# Mutating a nanobody against a teleost pyrin domain-containing protein

The target is a pyrin domain-containing protein from teleost fish.

Target sequence: MDIASELISTLEELEKKELKRFKFYLSQKNLLEGFPHIPKSQLEEKDRTDIVEKMVETYGKQRALEMTLHILRKMTLNDLAETLEATCRQSKDISVYCV

Starting nanobody, numbered sequentially along the chain: EVQLVESGGGLVQPGGSLRLSCVGSGRTEYANYRGWYRQAPGQEPEFLARIFFNGTTKYADSVKGRFTISRDLAKSTVYLQMDYLKPEDTAVYYCNAWFLLGERDAWGQGTQVTVSS

The predicted pose of the binder on its target:
């Protein structure tokens, strides 16, 4: 299991309105210091798989995981964030990125 | 485990320069930023500078223009170039690495910088 697959599984748990909010946060400038900006136009019409691909392409796998956790917590989806983080700690392939 | 080791501290005269190094081992490339703080006896630690994983930097106003943070990614090393040193810069200098995953810091042991005649 790799980070991209786990992120896709996580975003599949989002309802349509939650995915819209996720894209909104993802498009914000300086949401997390040091992260490159993804313009809103590059997220238009993307499904969950495409969004993960865009994040990994833009940030790399570890930073995509970090951004996803950050946004989920800002959306108060803390159970989903905790599930993703717990999977990170338990996964052999992902745990390299979790301290 | 992440480990950070500072070096380059010492005694320097006012107006002088000093370059601190912070060599990292372990998963230091996973840090969101690495930075420098200093602490004089009886004082709270003071933020000085940080460099984020994408290379952008931030400085405390008190040292802007005199201190420069930089890095060598191949050596996992972060530097603090300190110019125009003053007696007020006398402190123990610490480097850190901050990780968003787990929301935790790693700290070095500190290196003493003393600026006096």
């Amino acid at each position: 299991m790799d980070i991209a697959s786990e992120l896709i599984s996580t975003l599949e748990e989002l309802e349509k309105k939650e995915l819209k909010r996720f894209k909104f946060y993802l498009s914000q400038k300086n949401l997390l210091e040091g992260f490159p900006h993804i313009p809103k136009s590059q997220l238009e019409e993307k499904d969950r798989t495409d969004i993960v691909e865009k994040m990994v392409e833009t940030y790399g796998k570890q930073r995509a995981l970090e951004m996803t956790l950050h946004i989920l917590r800002k959306m108060t989806l803390n159970d989903l964030a905790e599930t993703l983080e717990a999977t990170c700690r338990q996964s052999k392939d992902i745990s390299v990125y979790c301290v | 485990e992440v480990q950070l080791v500072e070096s380059g501290g010492g005694l320097v005269q006012p107006g002088g320069s000093l370059r601190l190094s912070c060599v990292g081992s372990g998963r230091t490339e996973y840090a969101n930023y690495r930075g420098w703080y200093r602490q004089a006896p009886g004082q709270e630690p003071e933020f000085l500078a940080r460099i984020f994983f994408n290379g952008t930097t931030k400085y405390a106003d008190s040292v802007k223009g005199r201190f420069t943070i930089s890095r060598d990614l191949a050596k996992s090393t972060v530097y603090l170039q300190m110019d125009y040193l003053k007696p007020e810069d006398t402190a123990v200098y610490y480097c850190n690495a901050w990780f968003l995953l787990g929301e935790r810091d790693a700290w070095g042991q500190g290196t003493q910088v003393t600026v006096s005649s």

All structures and outcomes here are computed predictions, and none has been tested in the laboratory.

## Around the target's R63, E66 and R73

What does the binder's CDR1 mutation N32D do? It is predicted to be strongly deleterious. N32 hydrogen-bonds to the target's E66, whereas with D32 the binder cannot be placed reliably. Replacing a hydrogen-bond donor with a negative charge beside a glutamate probably turns attraction into repulsion. The starting design remains the current lead.

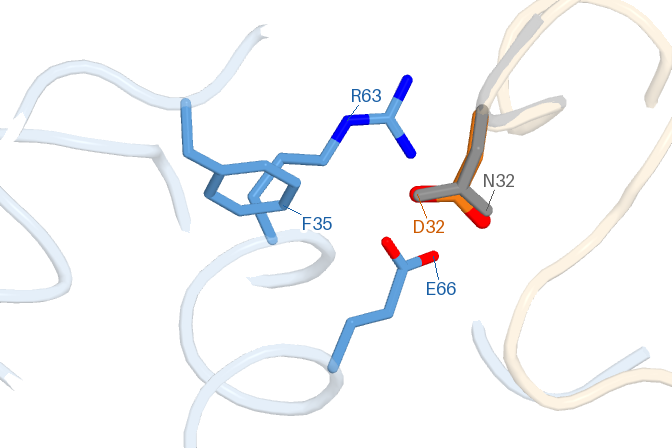
N32D beside the target's F35, R63 and E66, with the old side chain gray, the new one orange and target residues blue. Only one of the repeated predictions is pictured each time, with dashes for its possible hydrogen bonds; a bond that most other predictions lack is treated as absent in the text.

How do R27F in CDR1 and F53M in CDR2 fare together? Computed binding goes down, and the pair is dropped. The binder's R27 only grazes the target's V96 and V99, while its F53 rests against the target's G34, F35 and R63. The variant has no dependable binding position. Losing the ring at 53 is a plausible cause, but the mutations cannot be judged separately.

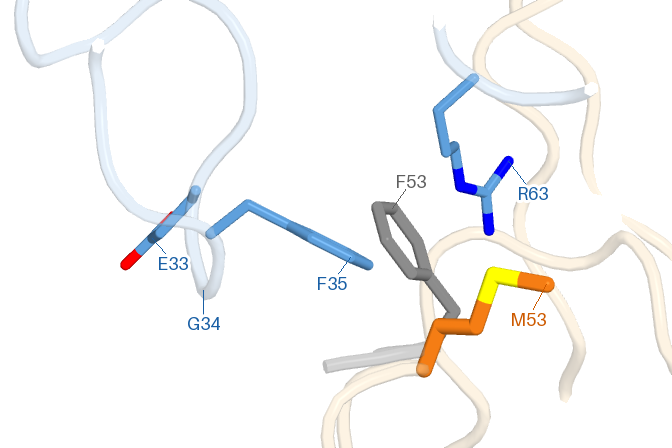
F53M with the target's E33, G34, F35 and R63.

What follows from L101I and E103R in CDR3? The predicted effect is positive. I101 keeps leucine's contacts with the target's L65, E66 and C98 and adds L69, while the binder's L100 now reaches the target's L32. R103 lies against the target's R73, which E103 hardly met, despite their like charges. Better nonpolar packing may outweigh that repulsion, though neither mutation is tested alone. Both enter the current lead.

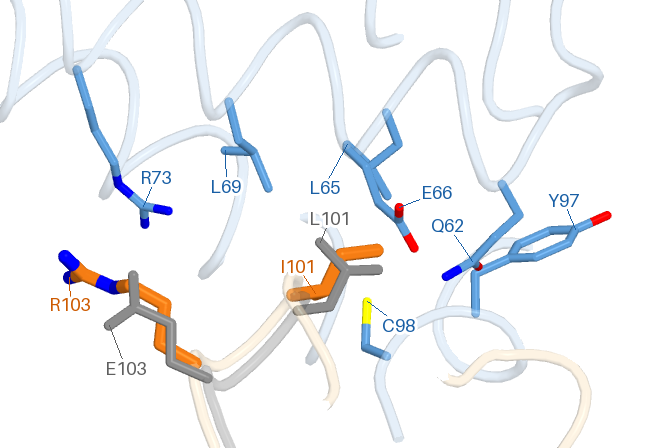
L101I and E103R with the target's L65, E66, L69, R73 and C98.

What happens with the larger rings of F53W and L100F? The pair is predicted to be neutral and is not kept. Both positions retain their contacts, with W53 adding the target's Y59 and F100 its H70, but the binder's I101 loses the target's L69. There seems to be room for the bulk, without a net gain.

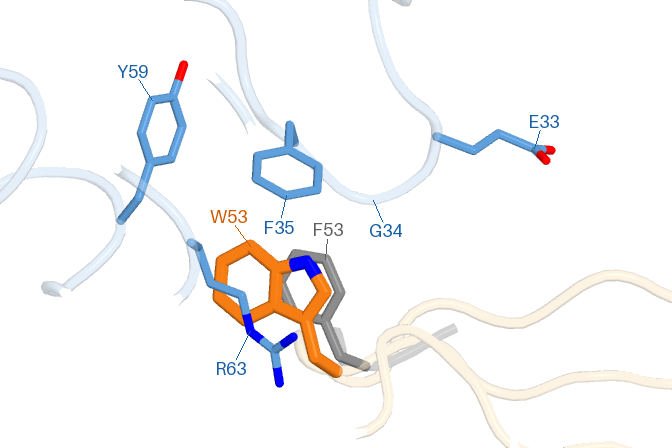
F53W with the target's G34, F35, Y59 and R63.

How does the complex respond to A31R in CDR1? The mutation is predicted to destabilize it greatly and is discarded. The backbone of the binder's A31 hydrogen-bonds to the target's R63, and with R31 the binder's placement becomes uncertain. A long, positive side chain may crowd this spot or repel R63.

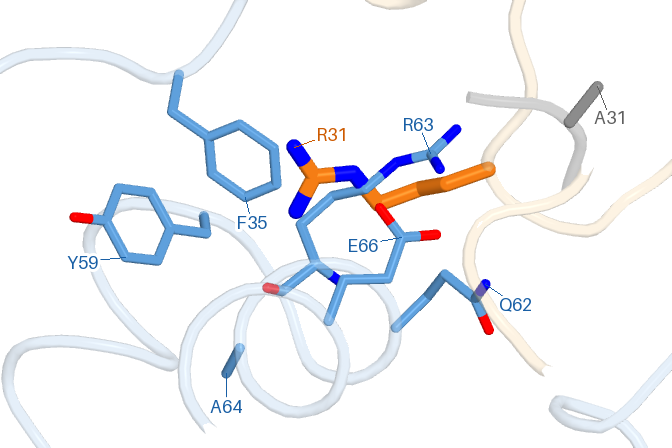
A31R, laid onto the earlier design's pose, near the target's Q62, R63 and E66.

What comes of combining Y30M with F53D? Computed binding falls sharply, so the current lead stands. The binder's Y30 lies against the target's Q62, V96, Y97 and V99, with a backbone hydrogen bond to R63, and F53 covers the target's G34, F35 and R63. The variant yields no trustworthy arrangement. It probably misses one or both rings, and an aspartate near R63 evidently does not rescue it.

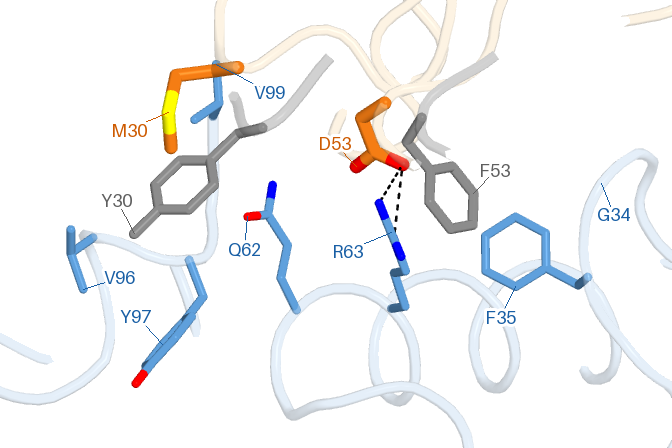
Y30M and F53D with the target's G34, F35, Q62, R63 and Y97.

## CDR3 and the end of the target chain

What is the effect of G102M in CDR3? It is predicted to be beneficial. Glycine only brushes the target's E85 and R89, whereas methionine settles against C88, C98 and V99. The backbones of the binder's L100 and I101 gain hydrogen bonds to the target's R73, and the binder's R103 forms a salt bridge with the target's E85, although the binder's N54 loses its hydrogen bond to the target's G34. The flexible, nonpolar side chain seems to fill space that glycine leaves empty. M102 joins the current lead.

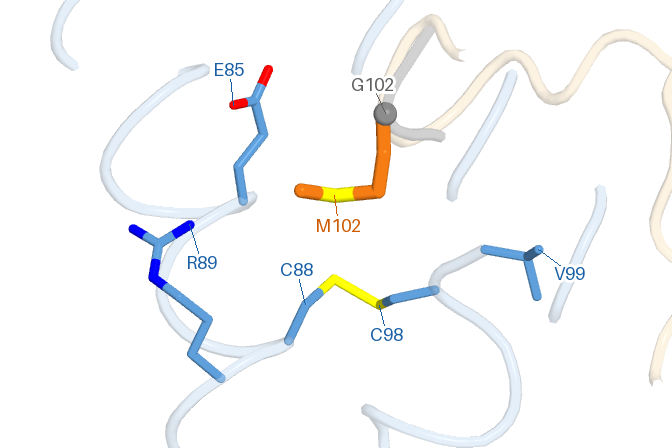
G102M with the target's E85, C88, R89, C98 and V99.

## The target's E33–P36 loop and neighboring R63

What does lengthening a CDR2 side chain with N54Q do? The predicted effect is negative, and N54 stays. Asparagine simply touches the target's G34, while glutamine also hydrogen-bonds to that residue's backbone and reaches P36. These contacts do not explain the decline, a reminder that an extra hydrogen bond need not improve a design.

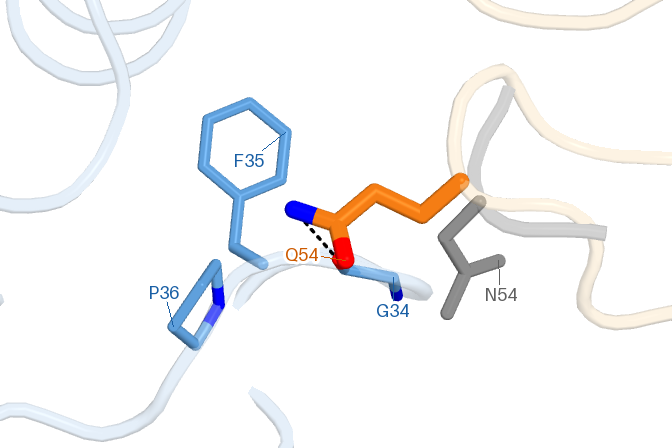
N54Q with the target's G34, F35 and P36.

How do Y30I and N54I perform together? They are predicted to be strongly deleterious and are set aside. I30 keeps tyrosine's contacts with the target's Q62, R63, Y97 and V99, and I54 still touches G34. Elsewhere, the binder's F52 gains the target's G34, and the CDR3 backbone loses its hydrogen bonds to the target's R73. Such modest changes hardly account for so large a drop. Isoleucine may cover less surface than tyrosine, or suit the polar backbone near 54 poorly.

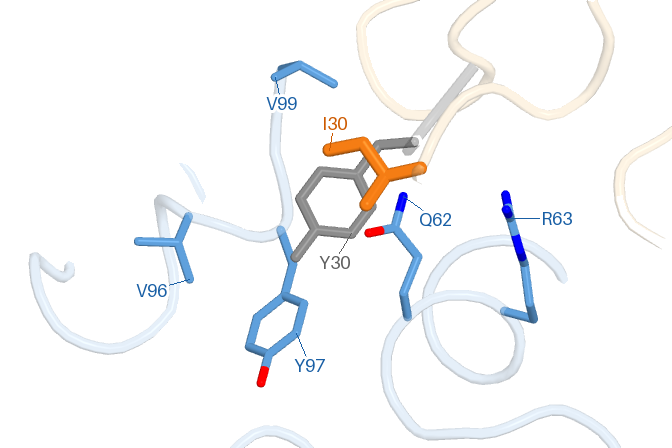
Y30I with the target's Q62, R63, V96, Y97 and V99.

Where do F52L and F53L in CDR2 take the design? Computed binding goes down steeply, leaving the current lead unchanged. L52 still meets the target's E33, but L53 keeps only F35 and R63, losing G34. The binder's Y30 also loses the target's V99 and its hydrogen bond to Q62. Flat rings probably fit this loop better than branched side chains, though either mutation could be responsible.

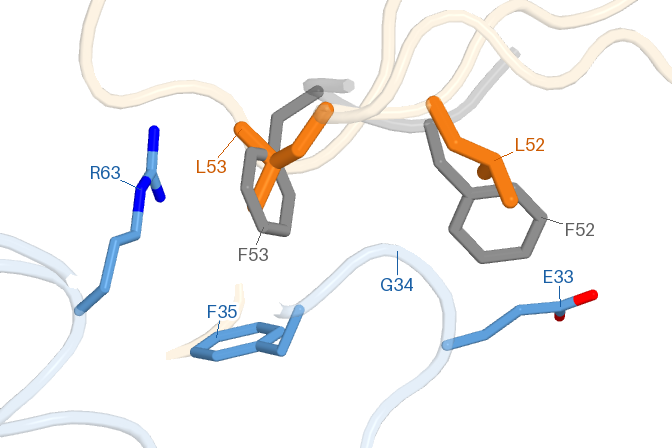
F52L and F53L with the target's E33, G34, F35 and R63.

What about K58R, also in CDR2? Computed binding is essentially unchanged, and K58 is retained. Lysine makes only glancing contact with the target's E33 in the current lead, while arginine lies against it and forms a salt bridge. The binder's N54 also regains its hydrogen bond to the target's G34. A salt bridge may add little here because water competes for both charges.

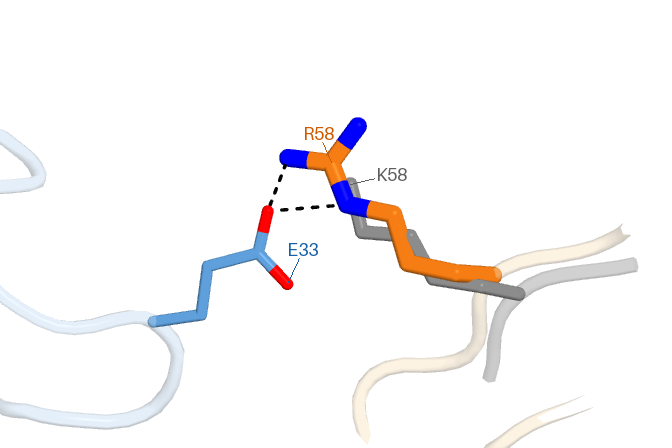
K58R with the target's E33.

What do A31T and N32Y do in CDR1? Together they are predicted to stabilize the complex. T31 preserves the backbone hydrogen bond to the target's R63. Y32 gives up asparagine's bond to the target's E66, instead hydrogen-bonding to the backbone of E33 and leaning on F35. The binder's N54 recovers its bond to the target's G34, while R27 loses the target's V99 and the CDR3 backbone loses its bonds to R73. Tyrosine's ring and hydroxyl plausibly suit this loop, but the credit belongs to the pair, and both enter the current lead.

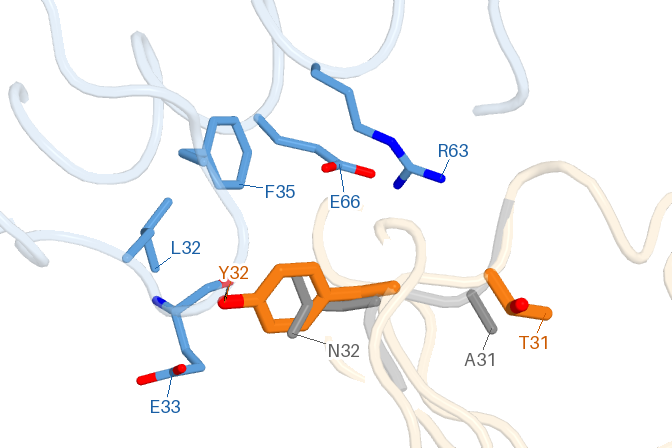
A31T and N32Y with the target's L32, E33, F35, R63 and E66.

How does T31K compare? The predicted effect is strongly negative, so T31 stays. Threonine's backbone bonds to the target's R63, but the lysine variant has no reliably modelled position. Alongside A31R, this suggests that position 31 accepts small, neutral side chains and tolerates long, positive ones poorly, though no specific clash is established.

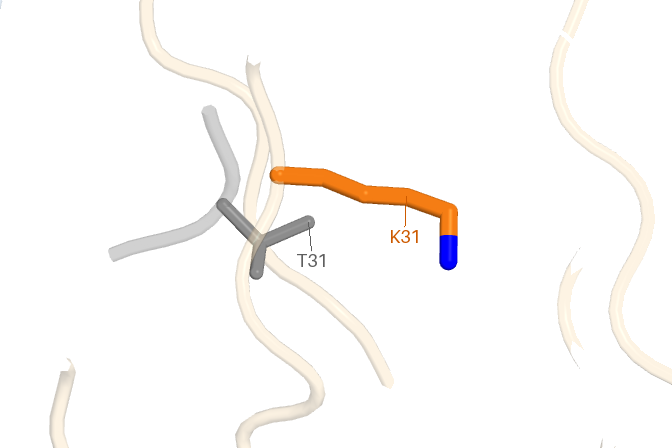
T31K, laid onto the earlier design's pose, with no target residue close enough to be drawn.

## CDR2 and CDR3 beside the target's E33, E66 and V99

What results from T56E in CDR2 with R104Y in CDR3? The pair is predicted to be deleterious and is left out. T56 scarcely reaches the target's E33, and E56 puts a like charge beside it. R104 hydrogen-bonds to the backbone of the target's V99, whereas Y104 makes no lasting contact. The binder's E29 also loses its backbone bond to the target's R63. Repulsion, lost bonds or both could explain the result.

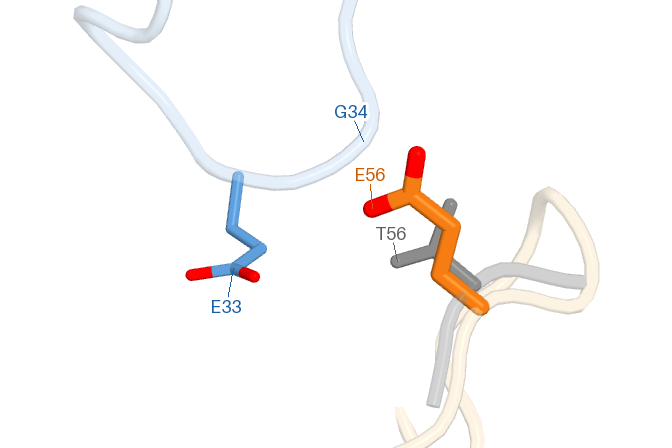
T56E with the target's E33 and G34.

How does CDR3 take I101W and R104F? They are predicted to destabilize the complex severely, and neither is kept. W101 retains the target's L65, E66 and L69, loses C98, and spreads to E85, C88, R89 and Y97. F104 gives up arginine's bond to the target's V99. The binder's M102 loses V99 too, and its E29 again loses the target's R63. Tryptophan may displace its neighbors, adding to any cost of removing R104.

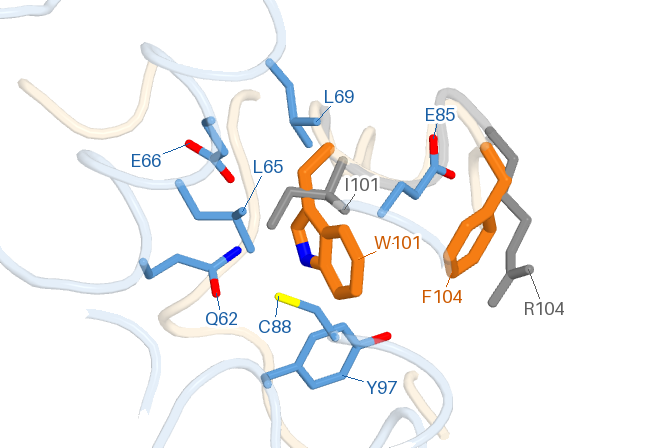
I101W and R104F, with the target's L65, E66, L69, E85, C88 and Y97.

What does the polar mutation L100N do in CDR3? It is predicted to be neutral, and the current lead keeps L100. Leucine touches the target's L32 and E66, while asparagine leaves L32 and hydrogen-bonds to E66. The binder's I101 regains a backbone bond to the target's R73, but M102 loses the target's C98. The gains and losses appear to cancel.

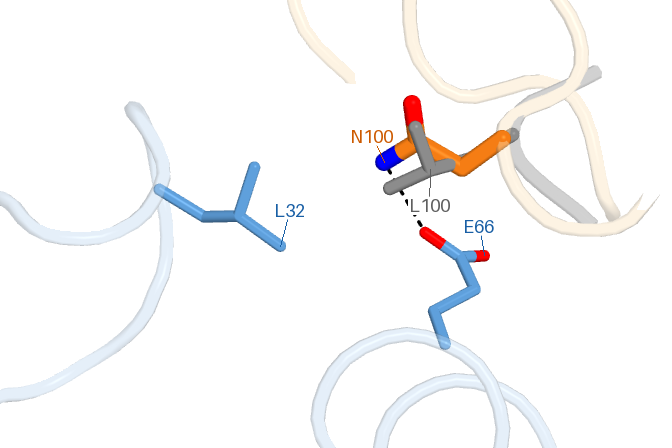
L100N with the target's L32 and E66.

## The whole interface

The best design carries A31T, N32Y, L101I, G102M and E103R. Its computed binding is far above that of the starting design, and its interface is modelled with confidence.

Final nanobody: EVQLVESGGGLVQPGGSLRLSCVGSGRTEYTYYRGWYRQAPGQEPEFLARIFFNGTTKYADSVKGRFTISRDLAKSTVYLQMDYLKPEDTAVYYCNAWFLIMRRDAWGQGTQVTVSS

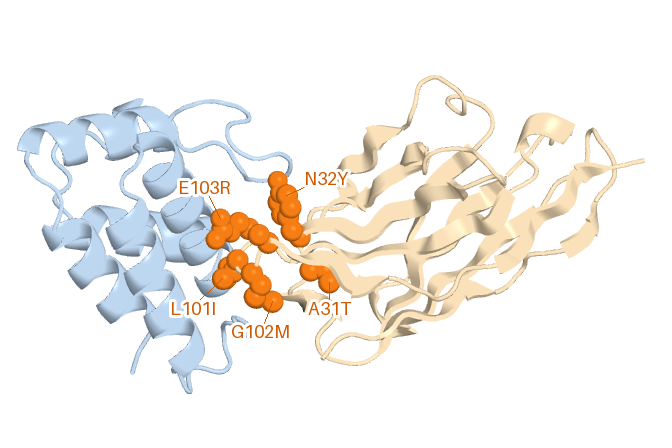
The final complex, with the target pale blue, the binder pale orange and side chains that differ from the start as orange spheres.

Along the target's E33–F35 loop, the predictions favor aromatic binder residues at 32, 52 and 53, with asparagine at 54 and either lysine or arginine at 58. Near the target's Q62 and R63, they favor tyrosine at 30, which also reaches Y97, and a small, neutral residue at 31, with the CDR1 backbone bonding to R63.

In CDR3, they favor medium-sized nonpolar side chains: isoleucine at 101 against the target's L65 and L69, and methionine at 102 against Y97, C98 and V99. Arginine is accommodated at 103 and preferred at 104, where it bonds to the target's V99, while position 100 appears permissive. Several of these preferences rest on paired mutations and remain tentative.

The predictions argue against aspartate at 32, long positive side chains at 31 and glutamine at 54. Less certainly, they disfavor an acid at 56, tryptophan at 101 and removing the rings at 30, 52 and 53.